A helical protein surface poses a mixed chemical problem: its greasy side chains gain from being covered, while its charges and backbone groups give up water only at a price. The target here is a DUF2225 domain-containing protein from Bacillota, and the binder is a nanobody. All structures and binding effects described here are computed, not measured.

Target sequence: MDFLYDNSMGCLFCIKTFKTKKPRLSRLPVRARDTDFYLRYEYVNPYVYEAVVCPHCAMAFTDKFAPLSDRSRAILQDSYIKQAQQEDFSGPRSLEQGIRSLKLALICASLISESPPVFTGLCMRIAWLNRELGNQAEELQFLKRAYDAYAYIYSEVRFDEFKISESNLLHMLAELSCRLNEPDRARKWFGSLFMLNDQDYRFLNEARDRWLDYKETLKK

Starting nanobody: QVQLQESGGGLVAAGGSLRLSCAASGNLGRFLNVGWYRQAPGKERELVASISKYAPPEYADSVKGRFTISRDNAKNTVYLAMASLKPEDTAVYYCAAPGAGALLSPNPEDLKYEYWGQGTQVTVSS

A model of the two together, with the target as the first chain:
Amino acid sequence: MDFLYDNSMGCLFCIKTFKTKKPRLSRLPVRARDTDFYLRYEYVNPYVYEAVVCPHCAMAFTDKFAPLSDRSRAILQDSYIKQAQQEDFSGPRSLEQGIRSLKLALICASLISESPPVFTGLCMRIAWLNRELGNQAEELQFLKRAYDAYAYIYSEVRFDEFKISESNLLHMLAELSCRLNEPDRARKWFGSLFMLNDQDYRFLNEARDRWLDYKETLKK
Amino acid sequence: QVQLQESGGGLVAAGGSLRLSCAASGNLGRFLNVGWYRQAPGKERELVASISKYAPPEYADSVKGRFTISRDNAKNTVYLAMASLKPEDTAVYYCAAPGAGALLSPNPEDLKYEYWGQGTQVTVSS
């Protein structure tokens, strides 16, 4: 199987080097894209490998994590590292192992106060892998966490600070409102999105089609 | 082991203001959420307000517009500013934070708070 390779990398906490599987994305065709931008790959699901877990100290992280400050290191040491169980993530992973690794990364991100976009991205990945497993209840709970974090970014007018486009943010808020079955919220966010001067007409047309489709599901 | 200590309660006339403080003995940054609850005599404990690292603050309908929750990470303290107080606000007020395991499971029941303060009495006279 030539879809995975061993990658050597350094742990953000203990600095020790370890090997972890990485997907060869160039060899993985995309079959579909869900309306919340989940990419469905053939052969291997690359989201399963996005979070890495250090075999030495158990810190879980992604390539989106910032270097640790002294304060973050102290919190992580006291609240996670001391209590961590040794788990083997070195080989090919199941969906359940992928979800587990992402949940560990979410705990680490929260403890070290990672940026809202990093937190939101982890929630989305956890939701997507639960969608693959058919675990709708857990999927929706993590979509709710992602929605709240996106709403937080928007309400604080911090999207420029976090380098997230306003149109992408509004699209995600609108889409998540549909998936969470919040029609009043969906109407609000789609309305805001359609009022922007957005130059990507394909993206905007997809959003309009999504809104129409969602409204059809609301007919009683 | 984390301890939470409330302060700032007392007796106040209706229409008055109070500011409650919740000081954490450990690093407040370890908590995703911190909430304020209250319990009036003969009633069940109810959520008043909560604050999160990654979500807007939430308030009970009965206190919206009158209460404001805030966090000072440098002082490891969460505050509840209470304005336009009513006799119905009379209660023991508790601060609470979830245990670390809450992040491992998204189940709403796993978000129950595990760390509680001793409480501070707020009495609003008519």

Numbering runs sequentially along each chain, without an antibody scheme. In the starting model, the binder's CDR1 reaches target R71, I75, D78, S79 and F119. CDR2 lies against the stretch from A109 to F119 and the helix bearing D148 and Y152, while CDR3 meets K103, I107 and residues from E138 to R145. Each design is made from the best so far, called the reference, and compared with it.

After L111I in CDR3, the binder is predicted to hold the target more loosely than the reference does. Binder L111 only grazes target R145, and the isoleucine variant cannot be placed with confidence. So faint a contact does not explain the loss, though branching nearer the backbone might disturb the loop. Leucine stays.

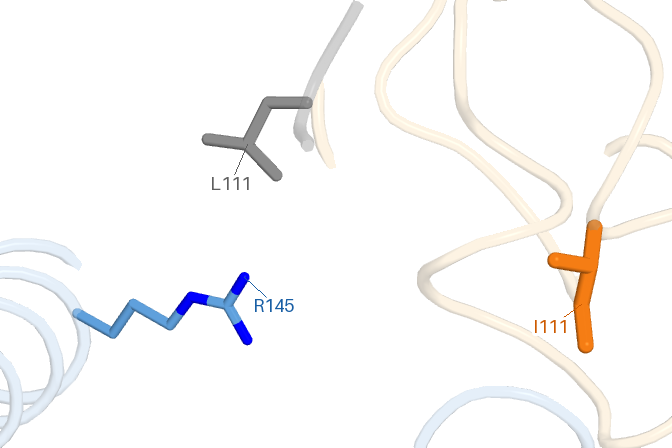
L111I laid onto the earlier pose near target R145, with the old side chain gray, the new one orange and target residues blue. Only one of the repeated predictions is pictured each time, with dashes for its possible hydrogen bonds; the text follows the consensus of the predictions, so the two can differ.

Between the reference and the G101F variant, the better predicted binder is the variant. Glycine at this CDR3 position makes no lasting contact, whereas phenylalanine rests against target Y80, Q83 and I107. Binder L104 also gains contact with the target's own L104. The ring probably helps by covering a largely nonpolar patch that glycine leaves open. This design becomes the reference.

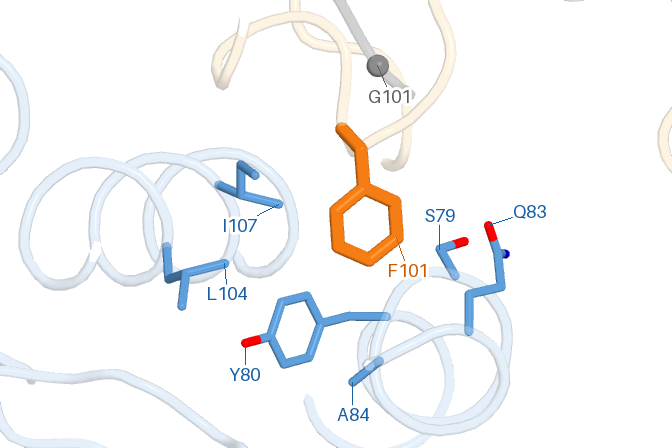
G101F with target S79, Y80, Q83, A84, L104 and I107.

Y54V+F101G+L103T greatly weakens predicted binding, leaving no reliable pose. In the reference, Y54 of CDR2 lies against target S110, P116 and F119 and hydrogen-bonds to the backbone of E114 and A149. In CDR3, F101 covers its new patch and L103 touches target L106 and I107. All three replacements remove nonpolar bulk, a plausible cause, but their shares cannot be separated. The reference stands.

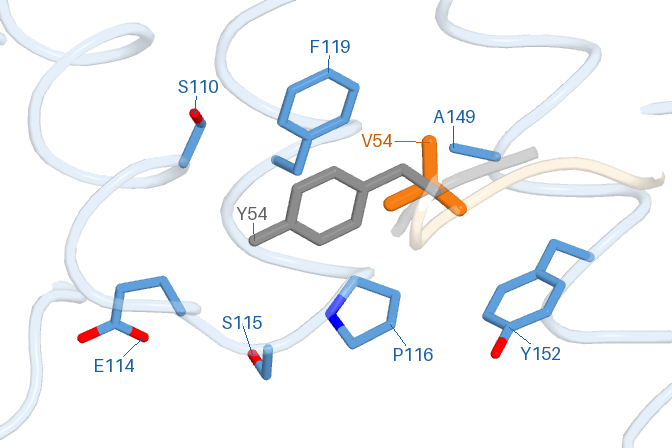
Y54V laid onto the earlier pose, with target S110, E114, S115, P116, F119, A149 and Y152.

With N27L+R30H+A55L, the modelled grip on the target is looser than the reference's. In CDR1, N27 gives up a hydrogen bond to target R71 and contact with I75, and its replacement leans on D78. R30 loses its salt bridge to D78, with histidine merely brushing nearby residues. In CDR2, leucine at 55 extends alanine's contact with target D148 to R145 and A149, while binder L104 slips off target L104. Trading polar partnerships for leucines beside charged groups may be the cost. None of these changes is kept.

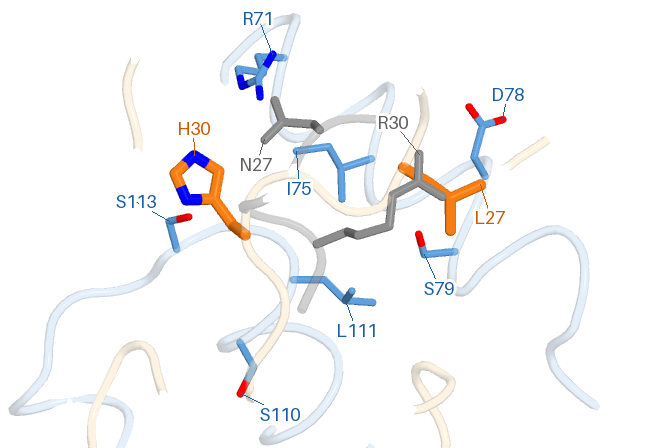
R30H and N27L with target R71, I75, D78, S79, S110, L111 and S113.

Of the reference and the A55G+P56A+P108Q variant, the reference is by far the better predicted binder. A55 and P56 in CDR2 sit against target D148 and Y152, and P108 in CDR3 against Q141. The variant's position is too uncertain to read contacts from. Removing two prolines and adding a glycine could loosen both loops, although no single change can be blamed. The original residues remain.

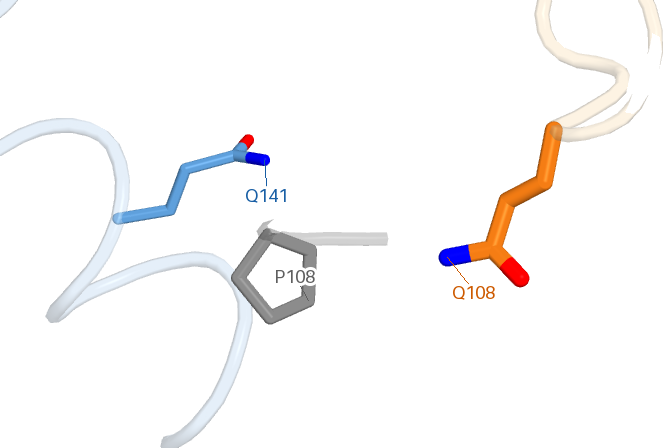
P108Q laid onto the earlier pose beside target Q141.

G29N+A100L+S105A improves predicted binding. In CDR1, G29 only skims the target, but asparagine nestles against target L111 and hydrogen-bonds to its backbone and to S113. In CDR3, leucine at 100 widens alanine's contact with target L111 to include I107 and S110. Position 105 goes from a faint touch on target K103 and Q141 to no stable contact.

The surroundings shift too. Binder E58 gains a salt bridge with target K144, and binder L103 leaves I107 for F142 while bonding through its backbone to K103. Binder R30 loses target D78, and binder L32 loses F119. Fuller coverage around target L111 is a reasonable explanation, but the gain belongs to the set, and all three changes enter the reference.

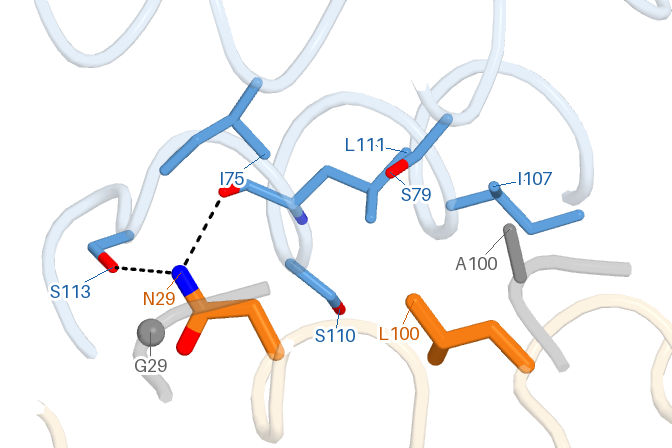
G29N and A100L with target I75, S79, I107, S110, L111 and S113.

After E58I in CDR2, the binder is expected to hold on more tightly than the reference does. The glutamate pairs with target K144 but also lies close to the negatively charged D148. Isoleucine makes no persistent contact, so the benefit probably comes from relieving that repulsion. A salt bridge has to be judged together with the charges around it. I58 is carried forward.

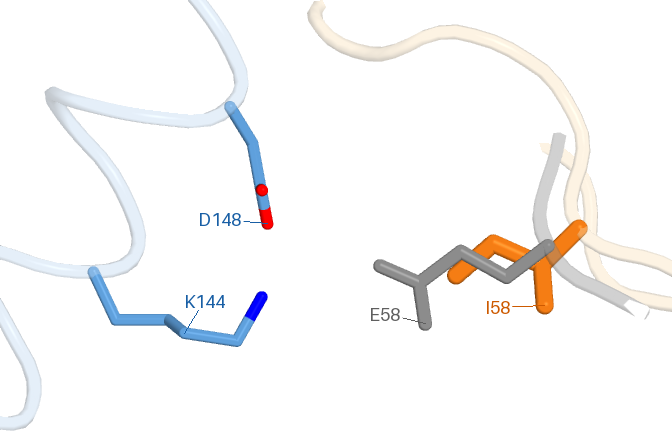
E58I with target K144 and D148.

Set against the N29G variant, the reference is the better predicted binder. Asparagine's contact with target L111 and its hydrogen bond to that residue's backbone give way to a glancing approach to S110 and L111. Because this reverses just one of the three earlier changes, it shows that N29 contributes in its own right, probably by both covering and bonding. N29 is retained.

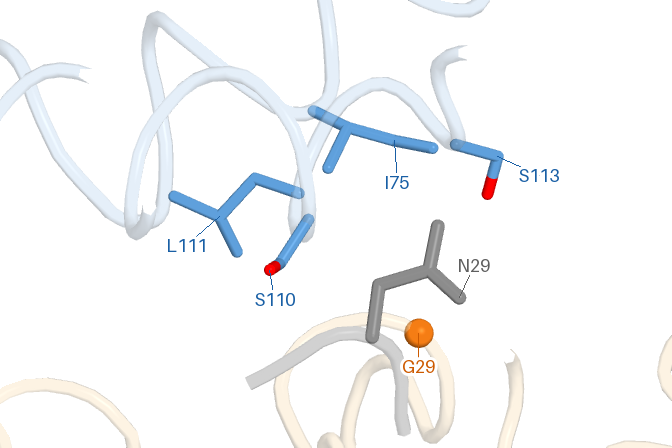
N29G with target I75, S110, L111 and S113.

N29S+F101Y+L104A sharply weakens predicted binding, and no trustworthy pose emerges. Serine shortens the side chain that reaches target L111, and tyrosine adds a hydroxyl to the ring lying on target Y80 and I107. Alanine trims away most of binder L104, which touches target K103, L104 and I107. Any of these could matter, so the result is no verdict on tyrosine alone. The reference is unchanged.

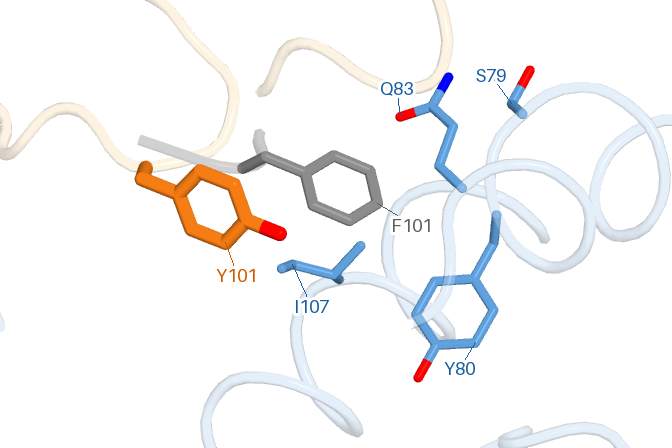
F101Y laid onto the earlier pose, with target S79, Y80, Q83 and I107.

With L32V in CDR1, the binder is predicted to hold the target far more loosely than the reference does. In the current reference, L32 again touches target F119, whereas the shorter valine meets S110 instead. Binder N29 also loses both its hydrogen bond and its nonpolar contact with target L111. Leucine's reach seems to help seat the loop, so one missing carbon has effects beyond its own position. L32 stays.

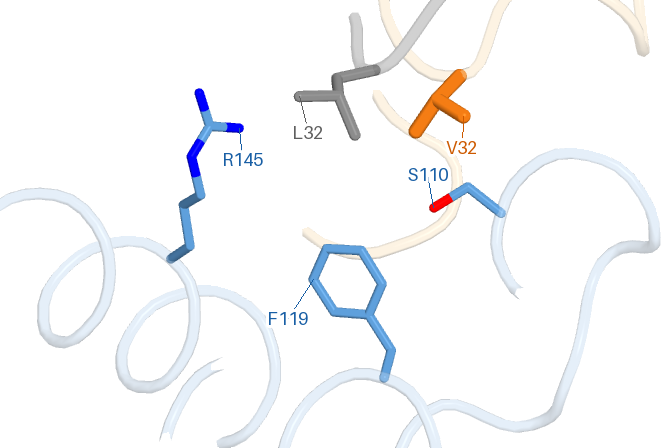
L32V with target S110, F119 and R145.

Between the reference and the R30A variant, neither is clearly the better predicted binder. With its earlier salt bridge gone, this CDR1 arginine only brushes target S79 and L111, and alanine still brushes L111. The long charged side chain apparently adds little here. With no gain from replacing it, R30 remains.

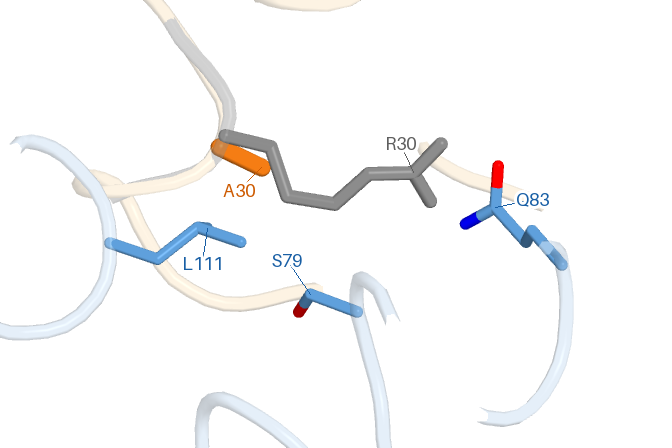
R30A with target S79, Q83 and L111.

R30S+I58E+D110L greatly weakens computed binding, and the placement of the binder becomes uncertain. Binder R30 is marginal to the interface, and neither I58 nor D110 in CDR3 touches the target consistently, so lost contacts do not account for this. Restoring glutamate may revive the repulsion with target D148, and D110 might support its loop, but the effects are entangled. The set is dropped.

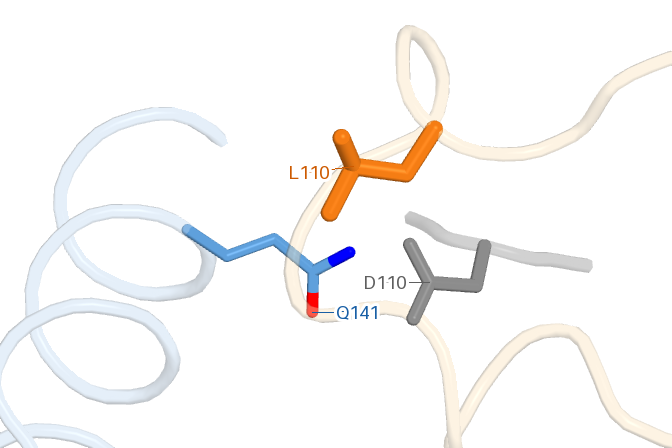
D110L laid onto the earlier pose near target Q141.

After Y54T+A55V+L100I, the predicted hold is much looser than the reference's, with no dependable model of the complex. Threonine lacks the ring that meets target P116 and F119, and the reach to bond with the backbone of A109 and E114. Valine adds bulk where A55 meets target D148, and isoleucine reshapes the side chain lying on target I107, S110 and L111. All three branch close to the backbone and may fit poorly, though none is tested separately. The reference stands.

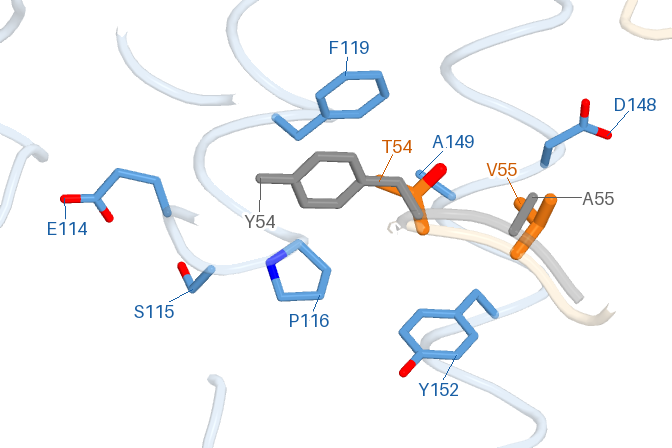
Y54T and A55V laid onto the earlier pose, with target E114, S115, P116, F119, D148, A149 and Y152.

Of the reference and the Y54F variant, the reference is the better predicted binder by a wide margin. Phenylalanine keeps the contacts with target P116 and F119 and the backbone-to-backbone bond with A149, and now lies against A149 and Y152. However, the hydrogen bonds to the backbone of target A109 and E114 vanish, as does contact with S110, and binder P56 loses target Y152. Only a hydroxyl has been removed, which suggests that it anchors the ring and satisfies backbone groups at the interface. That fits the losses in the designs carrying valine or threonine here. Tyrosine is kept.

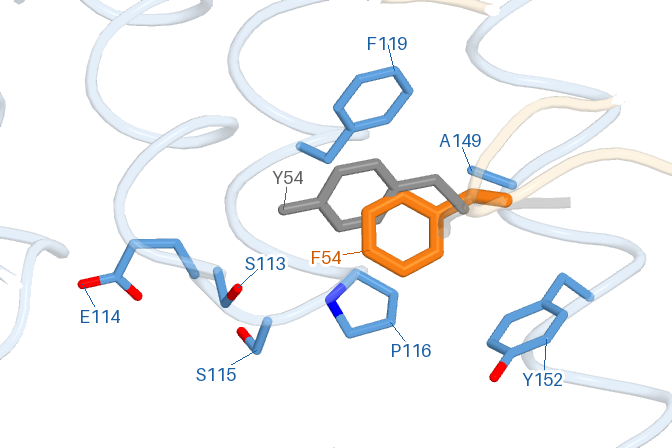
Y54F with target S113, E114, S115, P116, F119, A149 and Y152.

The best design overall is G29N+E58I+A100L+G101F+S105A. It is predicted to bind far better than the starting nanobody, and its interface is modelled with confidence.

Final nanobody: QVQLQESGGGLVAAGGSLRLSCAASGNLNRFLNVGWYRQAPGKERELVASISKYAPPIYADSVKGRFTISRDNAKNTVYLAMASLKPEDTAVYYCAAPGLFALLAPNPEDLKYEYWGQGTQVTVSS

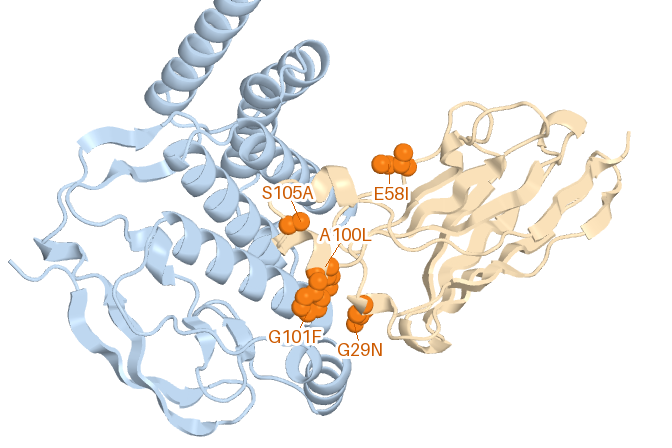
The final complex, with the target pale blue, the binder pale orange and side chains that differ from the start as orange spheres.

For this target, the predictions favor a hydrophobic CDR3 supported by well-placed hydrogen bonds from the other loops. Binder F101 supplies a ring for target Y80 and I107, and leucines at binder 100, 103 and 104 cover the neighboring helical surface, including target L104, L106, I107, L111 and F142. Binder position 54 calls for tyrosine, with both ring and hydroxyl. Position 29 suits asparagine, which bonds to the backbone of target L111, and position 32 suits a leucine that reaches target F119.

Binder N27, A55, P56 and P108 are reasonable to keep, though they are changed only in groups, while position 30 tolerates alanine. The predictions argue against a negative charge at binder 58 near target D148, and against assuming that a conservative swap is harmless: L32V, Y54F and L111I in the binder each cost modelled affinity.